# Nanobody mutations at the RsfS interface

The target is the bacterial ribosomal silencing factor RsfS.

Target sequence: MAGRIASIASDRKAIDLVVVDLRGMVGYTDFFVVCSGNTERQTKAIHDAVYRELKDGAALLPRRSEGLGEARWILLDYLDVVLHVFTPDAREFYRLENLWGDAPKRVVE

Starting nanobody, numbered sequentially along its chain: EVQLVESGGGLVQAGGSLRLSCVASGITGGLKLPAWYRQPPGNERDWVATILMVLRLAADSVKGRFTVSRDNAKNTLYLQMNSLEPEDTATYYCWDDYRQIWGQGTLVTVSS

Modelled complex:
């Protein structure tokens, strides 16, 4: 599922796309997919693409979606995978990935 | 200028509970990505729990026993620790990832 979310985001031109493997470290979820959209509009477009394709193609809805108002940091919680979409300045500001510096990471082209 | 001060640590029997607090002072805009870490005696600091927006995340080893929360009006991060085990004995630290600062720590000792 993380690979599918990453593929959808990549097709929508998400940048700096990383899959973080949190299994055995975080009890809430298995993976984060972290990426950037250059603008708040692009972060929303990435969110919308993932939401719609999983809903239409897999009948999957997220447990929650947060951050759509400002769209500087959007979060989609699919339980086993959490998608994070940042503007680049918000990504640098929050440094989410640093919290689990030892976690295996896979850069997605 | 900016300081994180932990409190609420102490000696507790196995199976007991403690609530830790981390008060942030000198912060404009509040804590951004706060986290709890712990350092068992003779070991490295390990991540324990964090809040990401509305998500409350905790390490596998404490899942279901520890709950992180925050009060934005008081710039305070909390850690509710239930069903404590001797393996939870550690100095617990508050962390602000954006500012890259630690608190001084509060010692929790869980006796068997």
């Amino acid at each position: 599922m993380a690979g599918r979310i990453a593929s959808i985001a990549s097709d929508r031109k998400a940048i700096d796309l990383v899959v973080v493997d949190l299994r055995g470290m975080v009890g809430y979820t298995d993976f984060f997919v972290v990426c950037s959209g250059n603008t708040e509009r692009q972060t929303k477009a990435i969110h919308d693409a993932v939401y719609r394709e999983l809903k239409d193609g897999a009948a999957l809805l997220p447990r929650r979606s947060e951050g759509l108002g400002e769209a500087r940091w959007i979060l989609l919680d699919y339980l086993d995978v959490v998608l994070h979409v940042f503007t680049p300045d918000a990504r640098e500001f929050y440094r989410l990935e640093n919290l689990w510096g030892d976690a295996p990471k896979r850069v997605v082209e | 200028e900016v300081q994180l001060v932990e409190s609420g640590g102490g000696l507790v029997q196995a199976g007991g509970s403690l609530r830790l607090s981390c008060v942030a002072s000198g912060i404009t805009g509040g804590l951004k990505l706060p986290a709890w870490y712990r350092q068992p005696p003779g070991n490295e600091r390990d991540w324990v729990a964090t809040i990401l927006m509305v998500l409350r995340l905790a390490a596998d080893s404490v899942k279901g026993r520890f709950t992180v929360s925050r009060d934005n009006a008081k710039n305070t991060l909390y850690l509710q620790m239930n069903s404590l085990e001797p393996e939870d004995t550690a100095t617990y630290y508050c962390w602000d990832d954006y500012r890259q600062i630690w608190g001084q720590g509060t010692l929790v000792t869980v006796s068997s």

All structures here are computed, and every gain, loss or tie in binding is a prediction, not a measurement.

## Around the target's Tyr94 and Leu99

Problem: The nanobody's Asp97, in CDR3, rests against the target's Leu99. What does Asp97→Asn do?

Solution: The mutant scores far above the start and becomes the working design. Asn97 keeps the Leu99 contact and hydrogen-bonds to the target's Asn98 and the backbone of Tyr94 and Arg95. The likely reason is that an amide can donate hydrogen bonds to backbone carbonyls, which a carboxylate cannot.

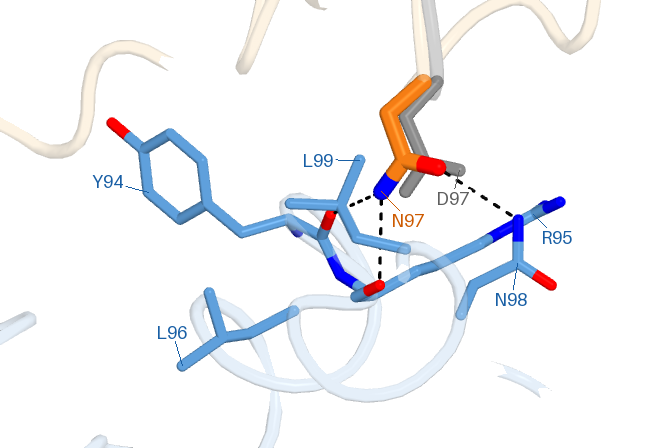
Asp97→Asn beside target Tyr94, Arg95, Asn98 and Leu99, with the old side chain gray, the new one orange and the target's residues blue. Dashes in these pictures mark polar contacts in a single prediction; only those that persist from model to model count as bonds in the text.

Problem: In CDR1, Leu33 lies against the target's Trp73, Tyr94, Leu96 and Leu99. How does Leu33→Ala fare?

Solution: It is a poorer predicted binder and is set aside. Ala33 only grazes Tyr94, Leu96 and Leu99, and Asn97 loses its bond to the target's Asn98. A methyl group probably underfills this hydrophobic patch.

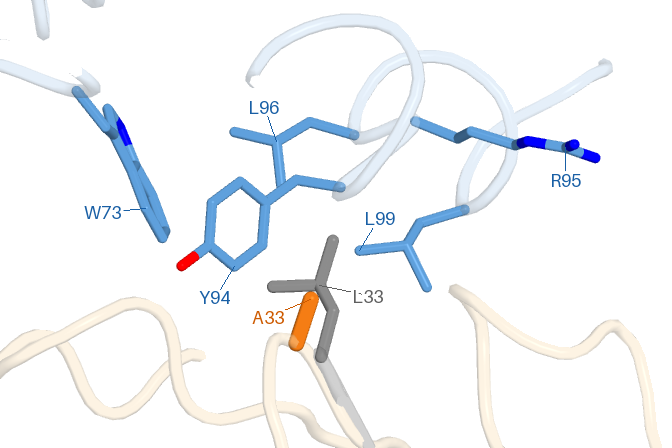
Leu33→Ala near target Trp73, Tyr94, Leu96 and Leu99.

## The target's strand face

Problem: Leu55, in CDR2, contacts the target's Arg64, Leu75 and Val82. What follows from Leu55→Lys?

Solution: The mutant scores far below the working design. Its placement is too uncertain to read contacts from, but a positive charge plausibly suits neither the hydrophobic residues nor Arg64.

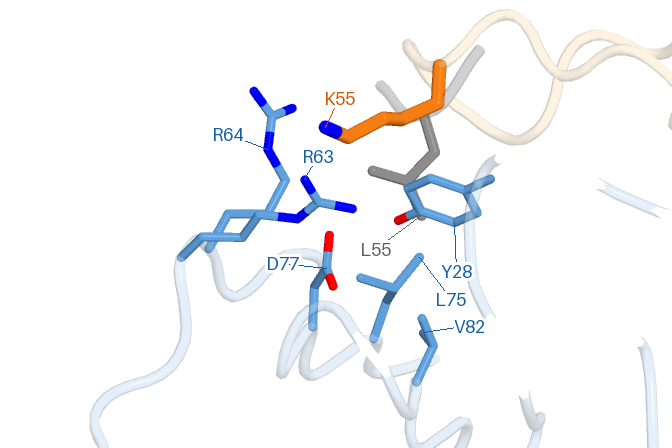
Leu55→Lys with target Arg64, Leu75 and Val82.

## Beside the target's Leu99

Problem: Ala35, in CDR1, just brushes the target's Leu99. What is the effect of Ala35→Asp?

Solution: The result is far inferior by the score, and no reliable complex emerges. Burying a charge beside leucine may be too costly.

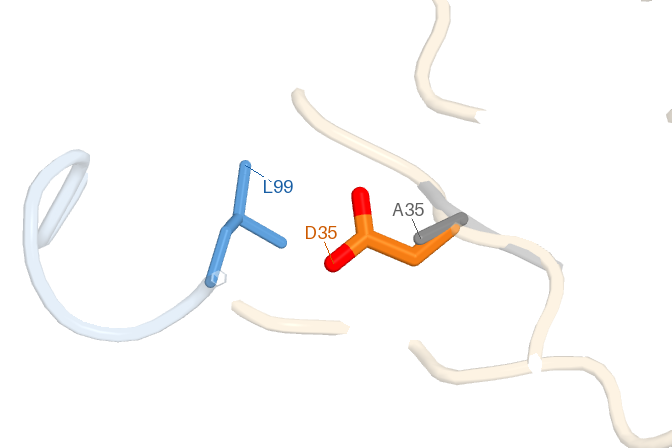
Ala35→Asp, laid onto the earlier design's pose, beside target Leu99.

Problem: Ala35→Leu puts a hydrophobic side chain at that same light contact with the target's Leu99. How does it compare?

Solution: It scores below the working design, so alanine stays. Leu35 does meet Leu99, but the nanobody's Tyr37 and Thr50 lose their hold on that residue, and Leu33 leaves the target's Leu96. Together with the aspartate trial, this suggests little spare room.

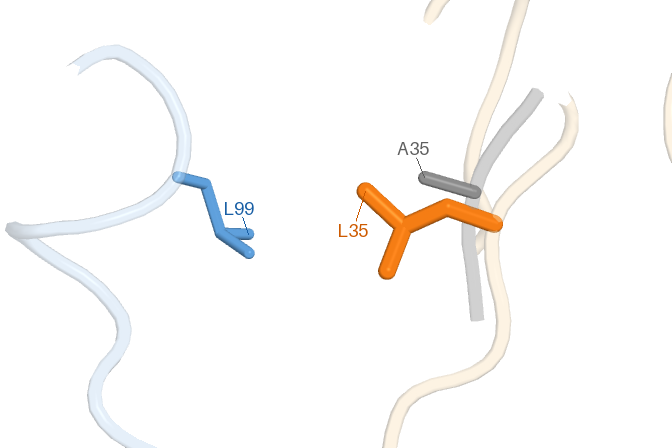
Ala35→Leu beside target Leu99.

Problem: Asn97 touches the target's Leu99 and hydrogen-bonds to its Asn98 and the backbone of Tyr94 and Arg95. What about Asn97→Lys?

Solution: This is a far poorer predicted binder, and asparagine is kept. Lys97 retains only the Leu99 contact, and the nanobody's Tyr37 loses its bond to the Leu99 backbone. Lysine can donate hydrogen bonds, but seems too long to place them here.

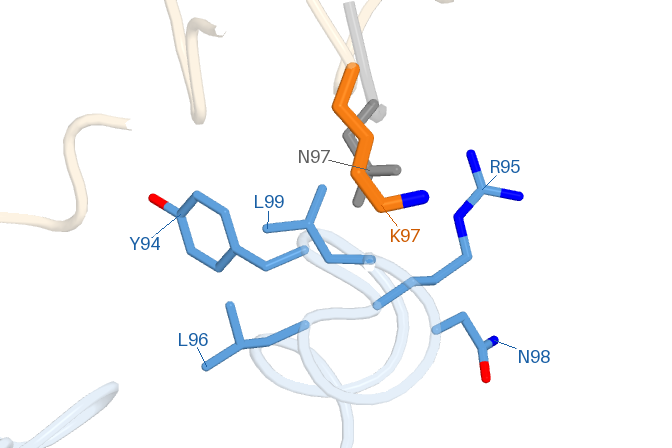
Asn97→Lys near target Tyr94, Arg95, Asn98 and Leu99.

## Around the target's Trp73

Problem: Leu52, in CDR2, sits against the target's Phe32, Trp73 and Leu96. How does Leu52→Trp score?

Solution: Far below the working design. Trp52 reaches the target's His84, Phe86 and Tyr94 but leaves Phe32. Meanwhile, the nanobody's Leu33 loses Tyr94 and its Leu55 loses Arg64, so the large ring probably displaces its neighbours.

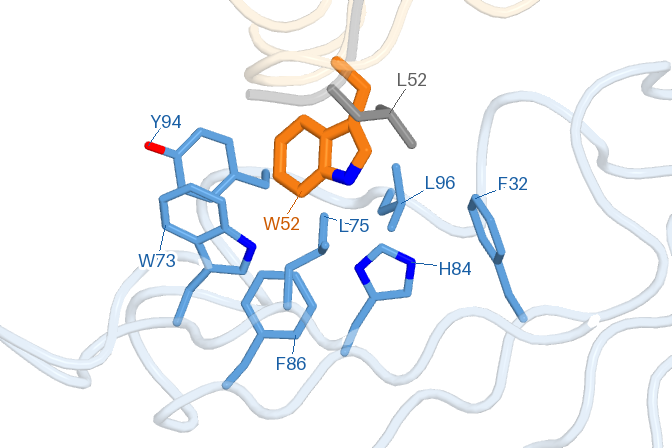
Leu52→Trp among target Phe32, Trp73, His84, Phe86, Tyr94 and Leu96.

Problem: Leu33→Ile swaps one isomer for another against the target's Trp73, Tyr94, Leu96 and Leu99. What happens?

Solution: Isoleucine is inferior by the score. It touches the same residues, so the contacts do not explain the drop. Its branching closer to the backbone may fit less comfortably.

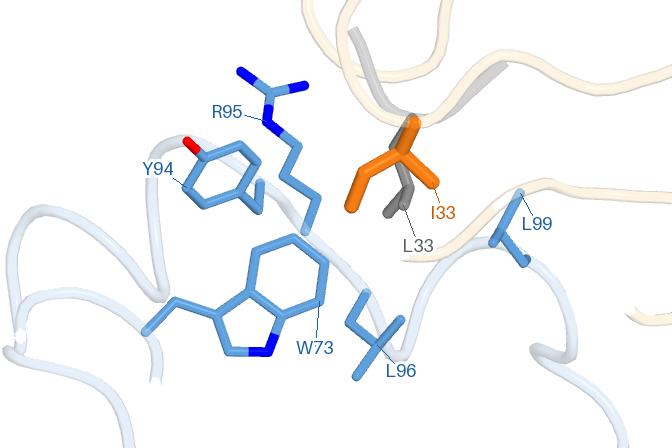
Leu33→Ile with target Trp73, Tyr94, Leu96 and Leu99.

## Along the target's Gly24–Tyr28 loop

Problem: Arg56, in CDR2, only skims the target's Tyr28. What does Arg56→Pro do?

Solution: The two score about level, and the working design is unchanged. Pro56 lightly touches the target's Tyr28 and Arg64, while the nanobody's Leu57 gains Phe32 and its Val54 loses Arg64. This side chain appears to contribute little.

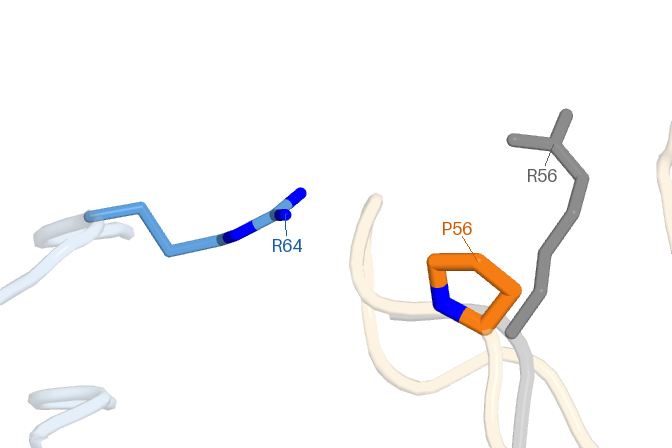
Arg56→Pro near target Arg64.

Problem: Leu57, in CDR2, nestles against the target's Val26, Tyr28 and Trp100. How does Leu57→Phe fare?

Solution: The predicted binding is poorer. Phe57 keeps Val26 and Tyr28 but trades Trp100 for the target's Phe32. A flat ring may match this surface less well than leucine.

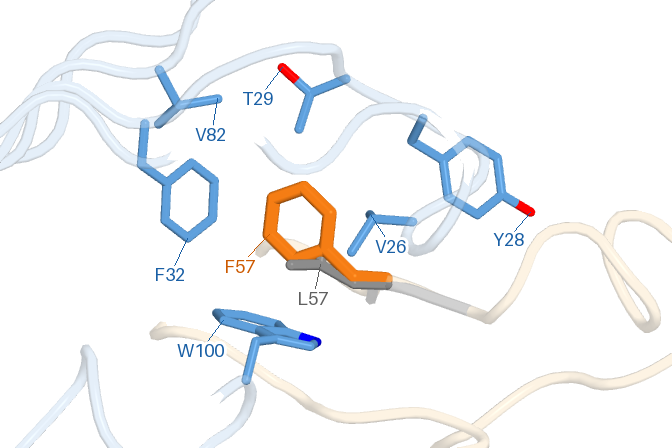
Leu57→Phe among target Val26, Tyr28, Phe32 and Trp100.

Problem: Ala59, in CDR2, makes faint contact with the target's Met25 and Gly27. What comes of Ala59→Trp?

Solution: It scores far below the working design. Trp59 lies against Met25 and the nanobody's Asp60 meets Gly27, while its Val54 loses the target's Arg64. These shifts hardly explain so large a fall, though bulk may strain the fit against the loop.

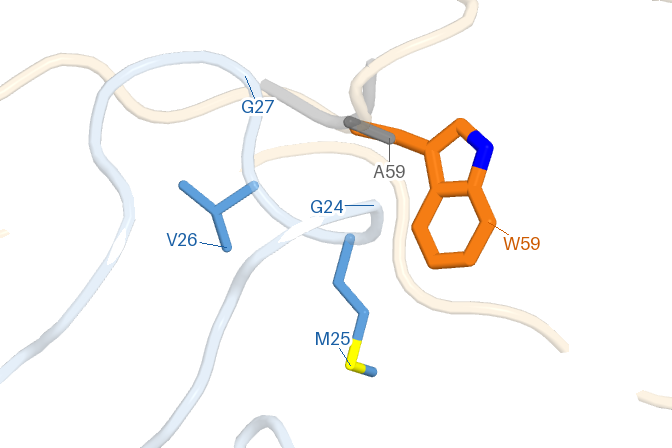
Ala59→Trp beside target Gly24, Met25, Val26 and Gly27.

Problem: The backbone of Ala58, in CDR2, hydrogen-bonds to that of the target's Gly27. What is the effect of Ala58→Tyr?

Solution: The mutant is inferior by the score. The Gly27 bond survives, but the ring finds no partner, and the nanobody's Asp60 loses its backbone bond to the target's Met25. Although Leu52 gains the target's His84, the disturbed backbone pairing may matter more.

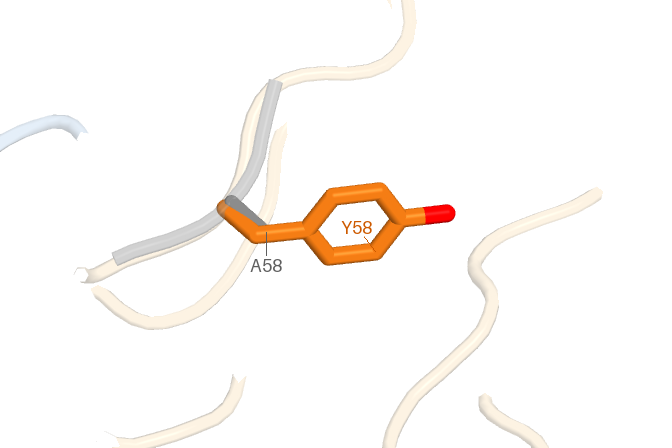
Ala58→Tyr, with no target residue close enough to be drawn.

## The target's hydrophobic patches

Problem: Leu33→Ser places a small polar residue where leucine meets the target's Trp73, Tyr94, Leu96 and Leu99. How does it compare?

Solution: Serine scores below leucine. It hydrogen-bonds to the Tyr94 backbone but gives up the hydrophobic contacts. With the alanine and isoleucine trials, this suggests that both leucine's size and its shape count.

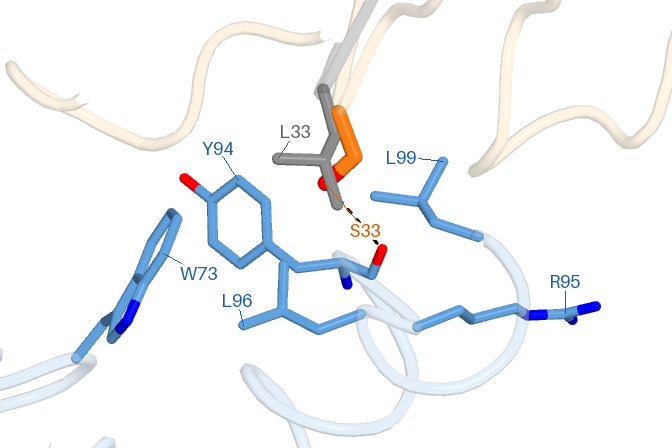
Leu33→Ser near target Trp73, Tyr94, Leu96 and Leu99.

Problem: Leu55 leans on the target's Arg64, Leu75 and Val82, with acidic Glu66 and Asp77 nearby. What does Leu55→Arg do?

Solution: It makes a far poorer predicted binder. Arg55 forms salt bridges with Glu66 and Asp77 and hydrogen-bonds to the target's Tyr28, but leaves Leu75 and Val82 and approaches the positive Arg63 and Arg64. The nanobody's Val54 and Ala58 also lose contacts. Repulsion and lost hydrophobic packing probably outweigh the salt bridges.

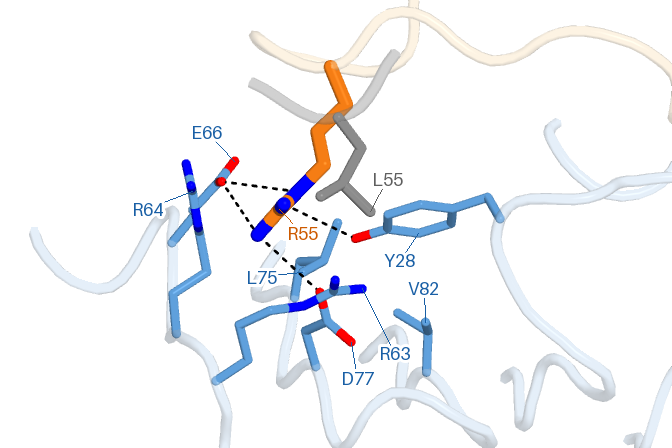
Leu55→Arg among target Tyr28, Arg63, Arg64, Glu66, Leu75, Asp77 and Val82.

## Beside the target's Phe93

Problem: The nanobody's Tyr98, in CDR3, lies against the target's Phe93. What follows from Tyr98→Ala?

Solution: The mutant is superior by the score and becomes the working design. Ala98 touches the target's Phe93 and Tyr94, while the nanobody's Lys32 regains Tyr94 and its Gln100 reaches Arg95. Removing the ring may let these loops settle closer.

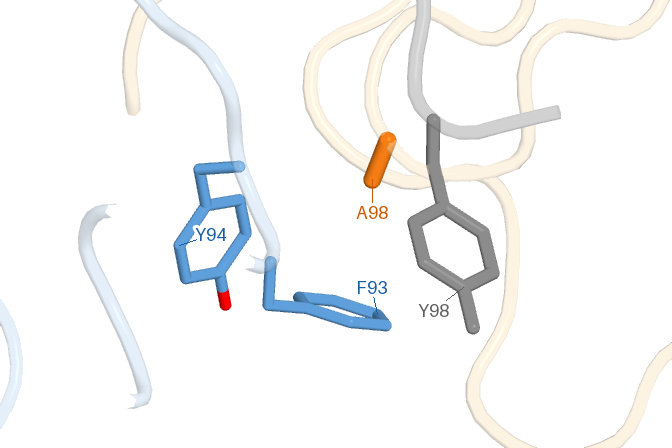
Tyr98→Ala beside target Phe93 and Tyr94.

## Around the target's Arg64 and Glu66

Problem: Val54, in CDR2, rests on the target's Arg64 and Glu66. How does Val54→Ser fare?

Solution: It scores above the working design and takes its place. Ser54 hydrogen-bonds to both residues through its backbone and side chain. The nanobody's Met53 also gains the target's Gly67, and Leu57 gains Phe32. A small hydroxyl probably suits these charged neighbours better than valine's methyl groups.

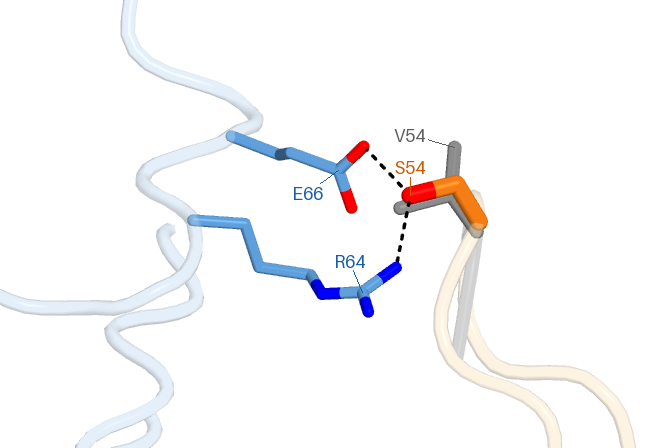
Val54→Ser with target Arg64 and Glu66.

Problem: Leu55 now contacts the target's Tyr28, Arg64, Leu75 and Val82. What is the effect of Leu55→Thr?

Solution: Threonine is inferior by the score. It keeps Tyr28 and hydrogen-bonds to Arg64, but no longer reaches Leu75 or Val82. The nanobody's Leu52 shifts from the target's Leu96 toward Leu75 and His84, and Leu33 and Thr50 lose contacts. As with lysine and arginine, polarity seems a poor substitute for hydrophobic packing here.

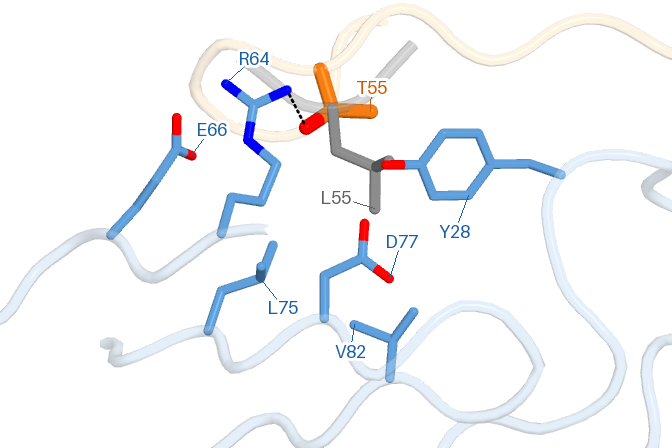
Leu55→Thr near target Tyr28, Arg64, Leu75 and Val82.

Problem: Met53, in CDR2, stretches across the target's Glu66, Gly67, Trp73 and Leu75. What does Met53→Pro do?

Solution: It scores below the working design, so methionine stays. Pro53 touches only Trp73. Despite small gains nearby, the nanobody's Leu52 loses the target's Phe32 and Leu96, and Ser54 loses its side-chain bond to Arg64. Proline is probably too short and rigid.

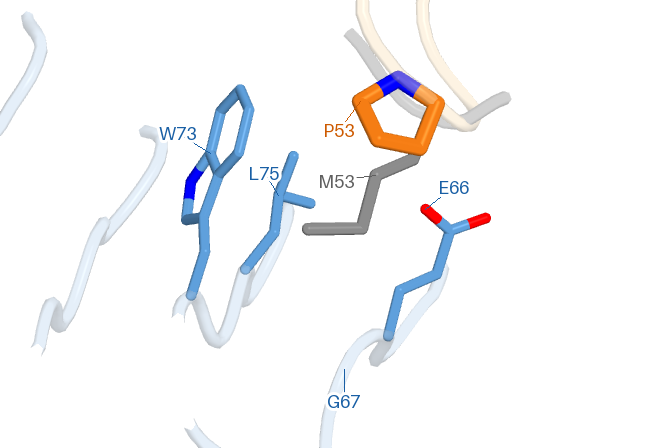
Met53→Pro with target Glu66, Gly67, Trp73 and Leu75.

## What RsfS asks of a binder

The best design carries Asp97→Asn, Tyr98→Ala and Val54→Ser. It scores far above the start, and its interface is predicted with confidence.

Final sequence: EVQLVESGGGLVQAGGSLRLSCVASGITGGLKLPAWYRQPPGNERDWVATILMSLRLAADSVKGRFTVSRDNAKNTLYLQMNSLEPEDTATYYCWDNARQIWGQGTLVTVSS

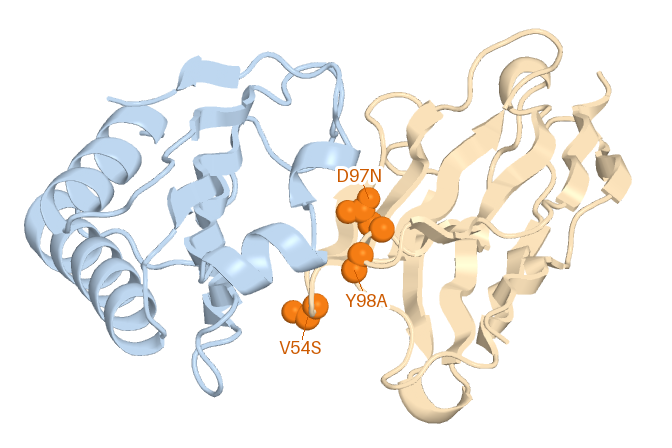
The final complex, with the target pale blue, the nanobody pale orange and the side chains that differ from the start as orange spheres.

The predictions favor a hydrophobic centre with closely fitting shapes. The nanobody's Leu33 and Leu52 cover the target's Trp73 and Leu96, Met53 spans Trp73 and Leu75, Leu55 meets Leu75 and Val82, and Leu57 lies against Val26, Tyr28 and Trp100. Every replacement tried at these positions scores lower.

Around that centre, they favor compact, neutral hydrogen-bonding residues: Asn97 for the backbone of the target's Tyr94 and Arg95, and Ser54 for its Arg64 and Glu66. Alanine is preferred at nanobody positions 35, 58, 59 and 98, while position 56 tolerates proline. The final model also has the nanobody's Ala58 and Asp60 pairing with the backbone of the target's Gly27 and Met25, and Tyr37 bonding to the backbone of Leu99.

The changes to avoid, by these predictions, are aromatic bulk at nanobody positions 52, 57, 58, 59 and 98, and the charged residues tried at 35, 55 and 97. A new contact, even a salt bridge, seems worth little if it costs the packing or backbone bonds around it.